Side-chain swaps in a minibinder against Immunity protein 8

The target was Immunity protein 8 from Nitrobacteraceae.

Target sequence: MKAKVYEGQRTIDGVAVTVDGRTLSTYEEIEQFARTGFEWSYEGEAPRQLAFALLFDHCGDKEIARALSEPFMRSIVANFDNDWALDSNDLDVTITALTNH

Starting binder sequence: MKTKKEKIDILIQRAKEIAELARKTELQAELAEVYLKIFVIVLKNMGDDVLDEKIKIIEEVAKKAKEAKTIESEEFTKFMKKQFGIDFSDVFAN

This is the structural model for those sequences.
Amino acid sequence: MKAKVYEGQRTIDGVAVTVDGRTLSTYEEIEQFARTGFEWSYEGEAPRQLAFALLFDHCGDKEIARALSEPFMRSIVANFDNDWALDSNDLDVTITALTNH
Amino acid sequence: MKTKKEKIDILIQRAKEIAELARKTELQAELAEVYLKIFVIVLKNMGDDVLDEKIKIIEEVAKKAKEAKTIESEEFTKFMKKQFGIDFSDVFAN
């Protein structure tokens, strides 16, 4: 029941993604979709890696995170502006909707 | 000049109006509420210039649907998926 805040920023030095101010892991050791790290604002392997990482960090379930990574990418990550934020409630709402089809 | 919140409110209102006109089958209110919450999350993280573009597009669809007093649920579903990546098809049960 920990409320977490996920944030992404596009900086001159590249992208930064944090969870409560700490760097968010790509979790590519759990499931790898991209070799190039995180991206957003389009559909692709790097945005899918971000979708997976957000879902997995939130719920801790590899199978749920894998299964929902594509629709989460299409609906959420692909629409992100340069700077974005999601909290745990946003992830709960999205998982509920995407699980119910 | 509209604020980001005002732009989001416009998009939510127009989507609701179009969905109400898309009553080919029984609207499942519980699913609609969940999908509208996702819509808010999507809109909150869009850029202002993208919101301006989406407002223009959704207002044209809303105008056509209001003038025709109807729209096919499949047309609304395709619109939402194309423009926002959100699949509303479950909202319109058989």
């Amino acid at each position: 029941m920990k409320a977490k805040v996920y944030e992404g920023q596009r900086t001159i030095d590249g992208v930064a993604v944090t969870v409560d101010g700490r760097t968010l892991s790509t979790y590519e050791e759990i499931e790898q979709f991209a070799r190039t790290g995180f991206e957003w604002s389009y559909e692709g392997e790097a945005p899918r890696q971000l979708a997976f990482a957000l879902l997995f960090d939130h719920c801790g379930d590899k199978e749920i995170a894998r299964a929902l990574s594509e629709p989460f990418m299409r609906s959420i990550v692909a629409n992100f502006d340069n700077d974005w934020a999601l909290d745990s409630n946003d992830l709960d709402v999205t998982i509920t909707a995407l699980t119910n089809h | 000049m509209k604020t980001k919140k005002e732009k989001i409110d416009i998009l939510i209102q127009r989507a609701k109006e179009i969905a109400e006109l898309a009553r080919k089958t029984e609207l499942q209110a519980e699913l609609a509420e969940v999908y509208l919450k996702i819509f808010v999350i999507v809109l909150k993280n869009m850029g202002d210039d993208v919101l301006d573009e989406k407002i223009k597009i959704i207002e044209e669809v809303a105008k056509k649907a209001k003038e025709a007093k109807t729209i096919e649920s499949e047309e609304f579903t395709k619109f939402m998926k194309k423009q926002f990546g959100i699949d509303f098809s479950d909202v319109f049960a058989n």

All structures and binding outcomes described here were computed rather than measured.

The first step tested the Asp9→Glu variant of the binder: no predicted gain, no predicted loss. Position 9 lay in helix 1, and neither acid made a lasting contact with the target. The swap kept the charge and only added a methylene group. The starting design remained the reference, the best design so far and the basis for the next swap.

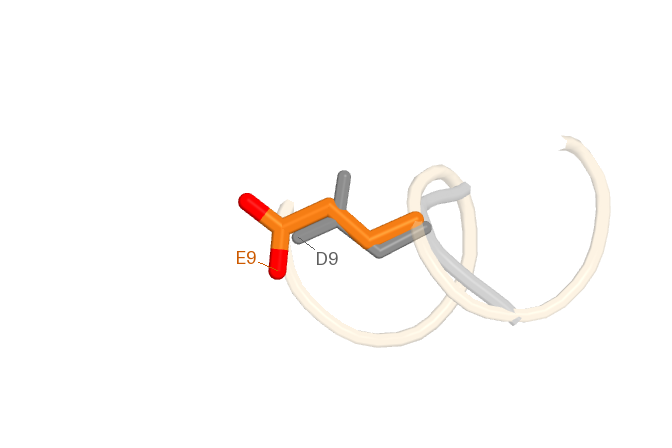
Asp9→Glu is shown with the old side chain gray and the new one orange; target residues, blue in close-ups, are too distant to appear here. Throughout, dashed lines are the polar contacts of just the one model drawn; the text goes by what most predictions agree on, which may be fewer bonds.

The Gly47→Ser variant's predicted affinity for the target decreased. Gly47, in the loop after helix 2, had only grazed target Asp81. Serine rested against that residue, and binder Ile41 gained a contact with target Ile76. These added contacts did not explain the decline, and the swap was set aside.

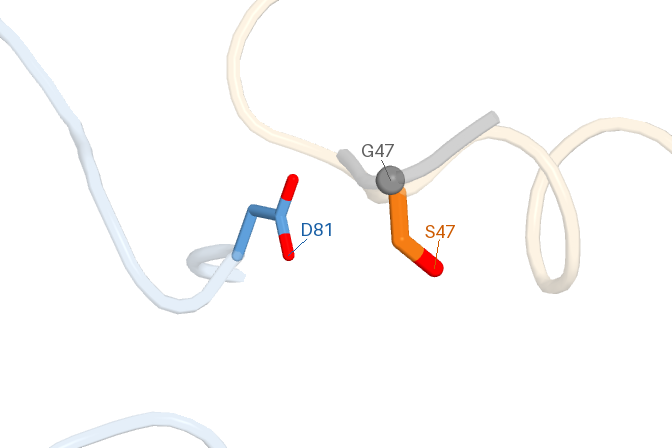
Gly47→Ser is shown beside target Asp81.

Val42→Asp was a large loss for predicted binding. Valine, in helix 2, had lain against target Asn79, whereas the variant could not be placed reliably on the target. Burying a carboxylate strips it of water at considerable cost, which may be why it made a poor substitute for a small hydrophobic group. Valine stayed.

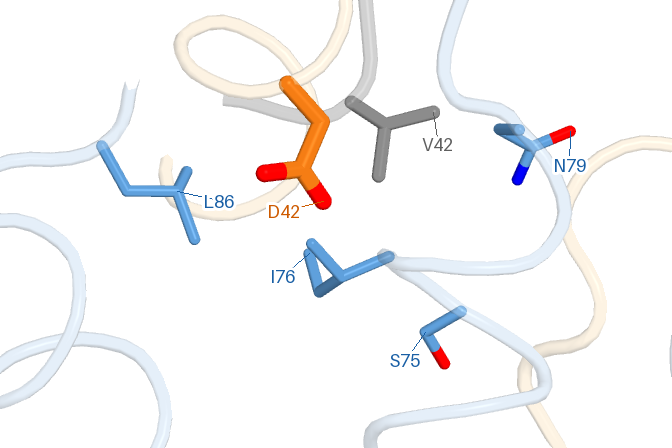
Val42→Asp is laid onto the earlier design's pose, with target Ser75, Ile76, Asn79 and Leu86.

With Ile41→Asn, modelled binding dropped. The isoleucine in helix 2 had leaned on target Asp90 and Val93. The variant adopted a different pose, in which asparagine met target Asp83 instead. A polar amide was probably a poorer partner for the nonpolar Val93, and the reference was unchanged.

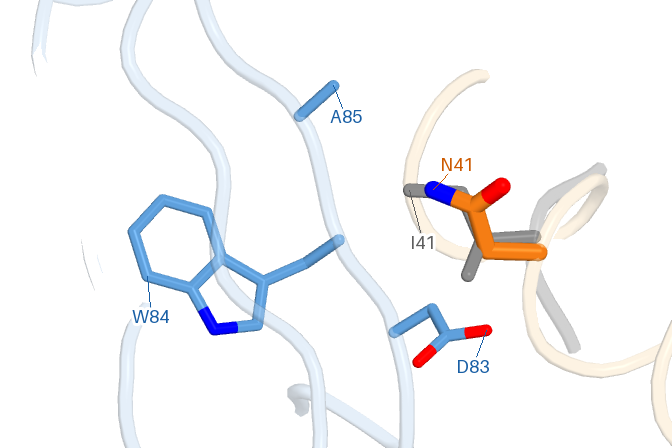
Ile41→Asn is shown with the old binder laid onto the new pose, near target Asp83, Trp84 and Ala85.

The Tyr35→Phe/Val42→Lys/Ala65→Ser variant was one to discard, predicted to bind far worse. In the reference, Tyr35 of helix 2 brushed target Ala97 and His101, Val42 met target Asn79, and Ala65 of helix 3 had no stable partner on the target. The variant had no dependable pose. A charge at position 42 was again a plausible cause, although this step could not separate the three swaps.

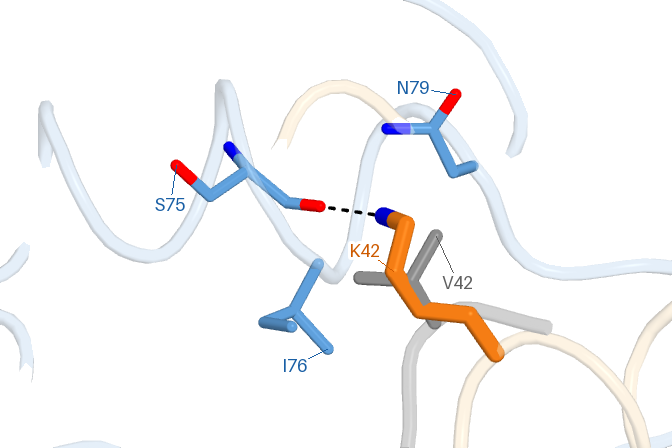
Val42→Lys is shown with target Ser75, Ile76 and Asn79.

The Asn45→Gln variant's computed affinity decreased sharply. Asn45, in the loop after helix 2, had nestled against target Phe80 and Trp84. It also made a backbone-to-backbone hydrogen bond with target Asp81 and a hydrogen bond to the backbone of target Ala85. Glutamine offered the same amide on a longer arm, yet no reliable complex emerged, suggesting that the site demanded an exact reach. Asparagine was retained.

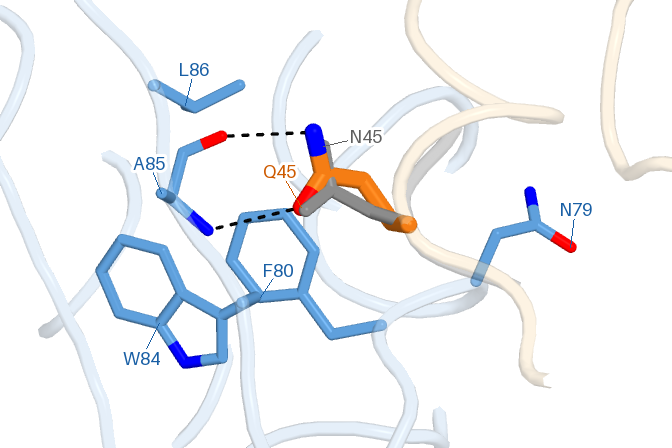
Asn45→Gln is shown among target Asn79, Phe80, Trp84, Ala85 and Leu86.

Glu72→Ser was a gain for predicted binding. Neither residue at this binder loop position held a steady contact with the target, so the interface offered no explanation. Removing a negative charge or altering the loop's preferred shape might have helped indirectly. The variant became the reference, and Ser72 was carried forward.

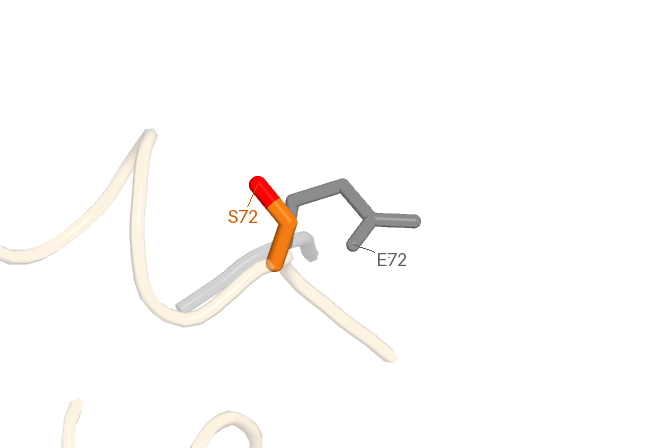
Glu72→Ser is shown with no target residue near enough to draw.

Given Asn45→Lys, expected binding fell steeply. The variant found no convincing position on the target, whereas asparagine had fitted against target Phe80 and Trp84 and bonded to the nearby backbone. Lysine, like glutamine, was probably too long for that arrangement, and it brought a charge as well. The swap was rejected.

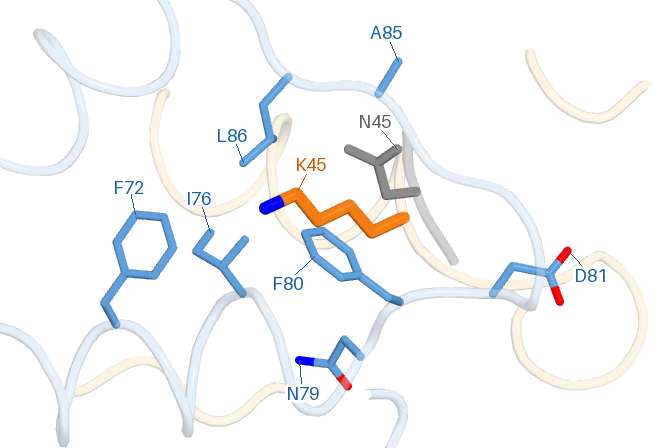
Asn45→Lys is laid onto the earlier design's pose, near target residues including Phe80, Asp81 and Ala85.

The Ile38→Tyr variant came out about even in predicted binding. Isoleucine, in helix 2, had touched target Thr94 and Ala97. The larger ring kept those partners, reached target Ser75, Ile76 and Leu98, and formed a hydrogen bond with Ser75. Binder Val34 also picked up target Thr96, while binder Val42 exchanged target Asn79 for Ser75. A broader footprint thus brought no clear advantage, and the reference kept isoleucine.

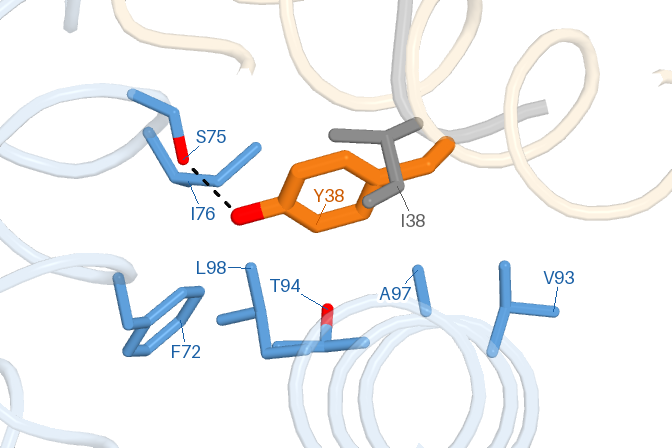
Ile38→Tyr is shown with target residues including Ser75, Ile76, Thr94, Ala97 and Leu98.

The Val42→Asp/Asn45→Thr/Asp87→Tyr variant's predicted affinity decreased greatly. No trustworthy pose remained. Binder Asp87, in a loop, had made no regular contact, but Val42 and Asn45 had together engaged the target from Asn79 to Ala85. Since Val42→Asp alone had been very damaging, the result said little about the other two swaps. None was kept.

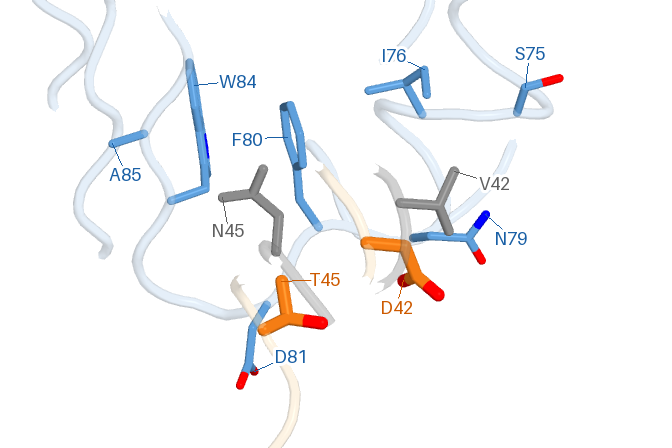
Asn45→Thr and Val42→Asp are shown with target residues including Asn79, Phe80, Asp81, Trp84 and Ala85.

Met46→Leu was a loss for modelled binding. Both residues, in the loop after helix 2, lay against target Asn79, so no change of partner accounted for it. Perhaps the flexible, unbranched methionine fitted that surface more easily than the forked leucine. The reference kept Met46.

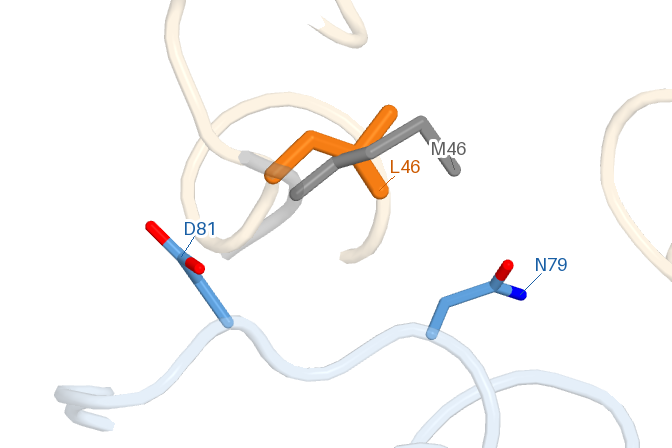
Met46→Leu is shown beside target Asn79 and Asp81.

With the binder's Asp90→Asn, predicted binding rose. In the reference, this aspartate in helix 5 had both touched and hydrogen-bonded to target His101. Asparagine kept the touch without the bond, so the contacts did not explain the gain. One possibility was that shedding a negative charge suited a target with acidic residues on its binding face. Asn90 joined Ser72 in the new reference.

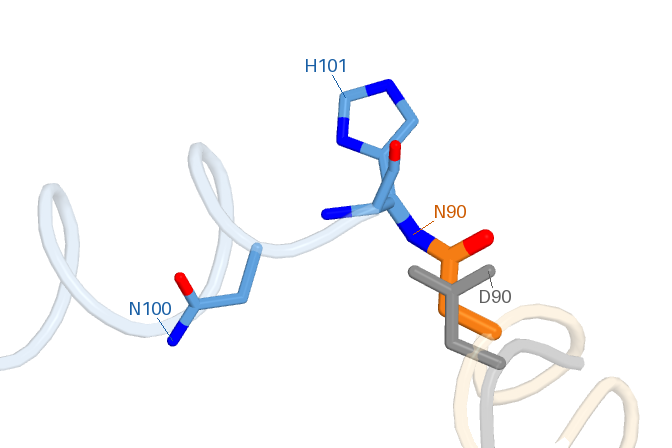
The binder's Asp90→Asn is shown beside target Asn100 and His101.

The Val42→Lys variant was one to drop, with far weaker binding predicted. Valine had sat against target Asn79, but with lysine the binder could not be positioned with confidence. This swap was therefore enough for a large loss without its earlier companions. Charges of both signs had now fared badly here, pointing to a need for a compact, uncharged side chain.

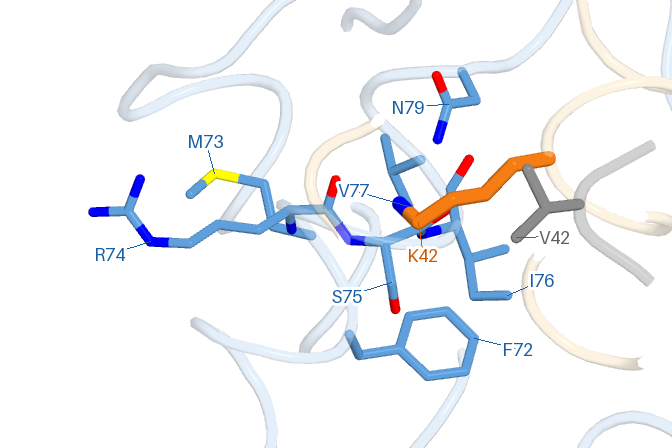
Val42→Lys is laid onto the earlier design's pose, near target residues including Ser75, Ile76 and Asn79.

The Arg23→Ala variant's computed affinity increased. Neither residue at this loop position engaged the target consistently, although binder Val42 gained a contact with target Ile76. Trimming the arginine may have let helix 2 settle a little differently, but any such effect was indirect. Ala23 was carried into the new reference.

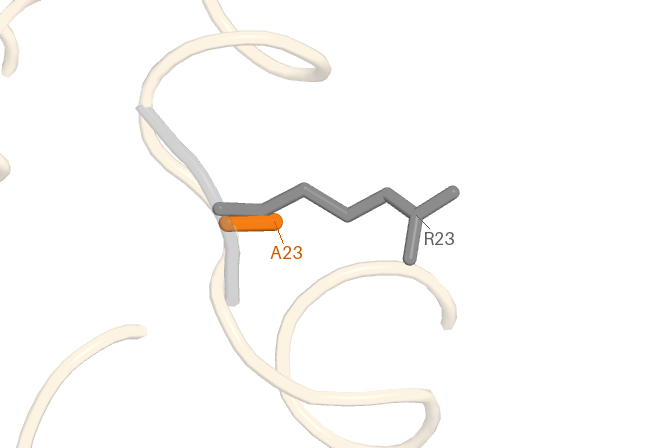
Arg23→Ala is shown with no target residue within drawing distance.

Val34→Met/Met46→Leu/Phe84→Tyr was a large loss for predicted binding. In helix 2, Val34 had touched target Ala97, and methionine extended to target Thr96 and Asn100 as well. Leu46 still met target Asn79, and Tyr84 in helix 4 preserved the backbone hydrogen bond to that residue. These contacts left the loss unexplained. Met46→Leu had been unfavorable alone and probably contributed, but the roles of the others were unresolved. The reference stood.

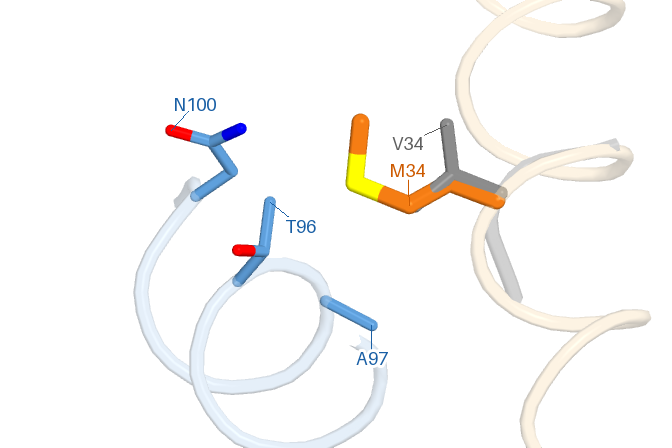
Val34→Met is shown with target Thr96, Ala97 and Asn100.

Given Leu27→Lys/Ile38→Tyr/Gly47→Ser, modelled binding rose, and the variant became the reference. Position 27 in helix 2 had no lasting target contact before or after. Ile38 had been touching target Ala97 and Leu98; tyrosine added target Ser75, Ile76 and Thr94, with a hydrogen bond to Ser75. Ser47 pressed against target Asp81, which glycine had only skimmed. Elsewhere, binder Val42 moved from target Ile76 to Ser75, binder Lys44 settled against target Asp90, and binder Lys37 and Ile41 lost touch with target Val93. On earlier references, Tyr38 alone had been neutral and Ser47 alone unfavorable. The gain could therefore have come from Lys27, from the combination, or from the changed background.

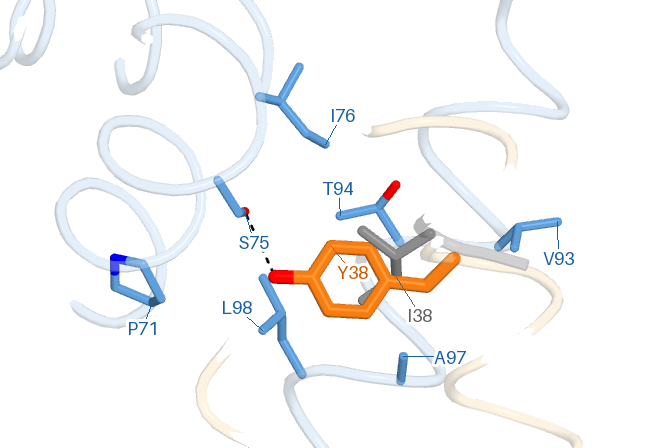
Ile38→Tyr is shown among target Pro71, Ser75, Ile76, Val93, Thr94, Ala97 and Leu98.

This variant was the best design overall. It carried Arg23→Ala/Leu27→Lys/Ile38→Tyr/Gly47→Ser/Glu72→Ser/Asp90→Asn, had a confidently modelled interface, and was predicted to bind far better than the start.

Final binder sequence: MKTKKEKIDILIQRAKEIAELAAKTEKQAELAEVYLKYFVIVLKNMSDDVLDEKIKIIEEVAKKAKEAKTISSEEFTKFMKKQFGIDFSNVFAN

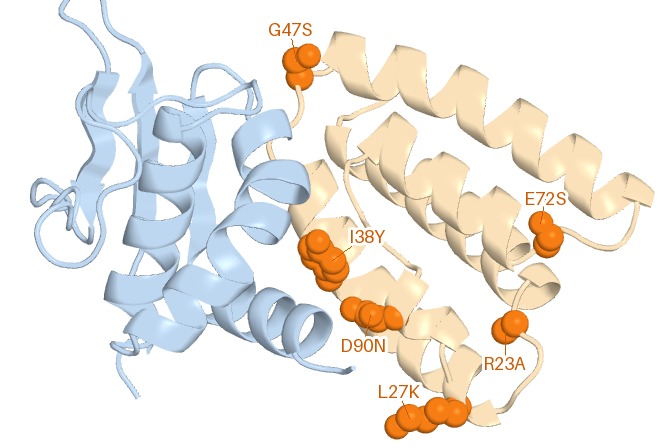
The whole final complex is shown with the target pale blue, the binder pale orange and the side chains that differ from the start as orange spheres.

The predictions favored a binder that gripped this target with helix 2 and the loop after it. In the loop, they called for asparagine at position 45, lying against target Phe80 and Trp84 and bonding to the target backbone, and for methionine over leucine at position 46, beside target Asn79. Along the helix, they favored hydrophobic Ile41 and compact, uncharged Val42, while position 38 accepted either isoleucine or the farther-reaching tyrosine. In the best design, binder Leu31, Val34 and Tyr35 covered the area around target Ala97 and Asn100, with Tyr35 bonding to the Ala97 backbone. Binder Lys44 formed a salt bridge with target Asp90, and the backbone of binder Phe84 bonded to target Asn79.

Outside this core, the predictions preferred neutral residues to the original charged ones at binder positions 23, 72 and 90. They argued against a charge at 42, a longer side chain at 45 and a polar amide at 41, and against judging a swap by its added contacts alone.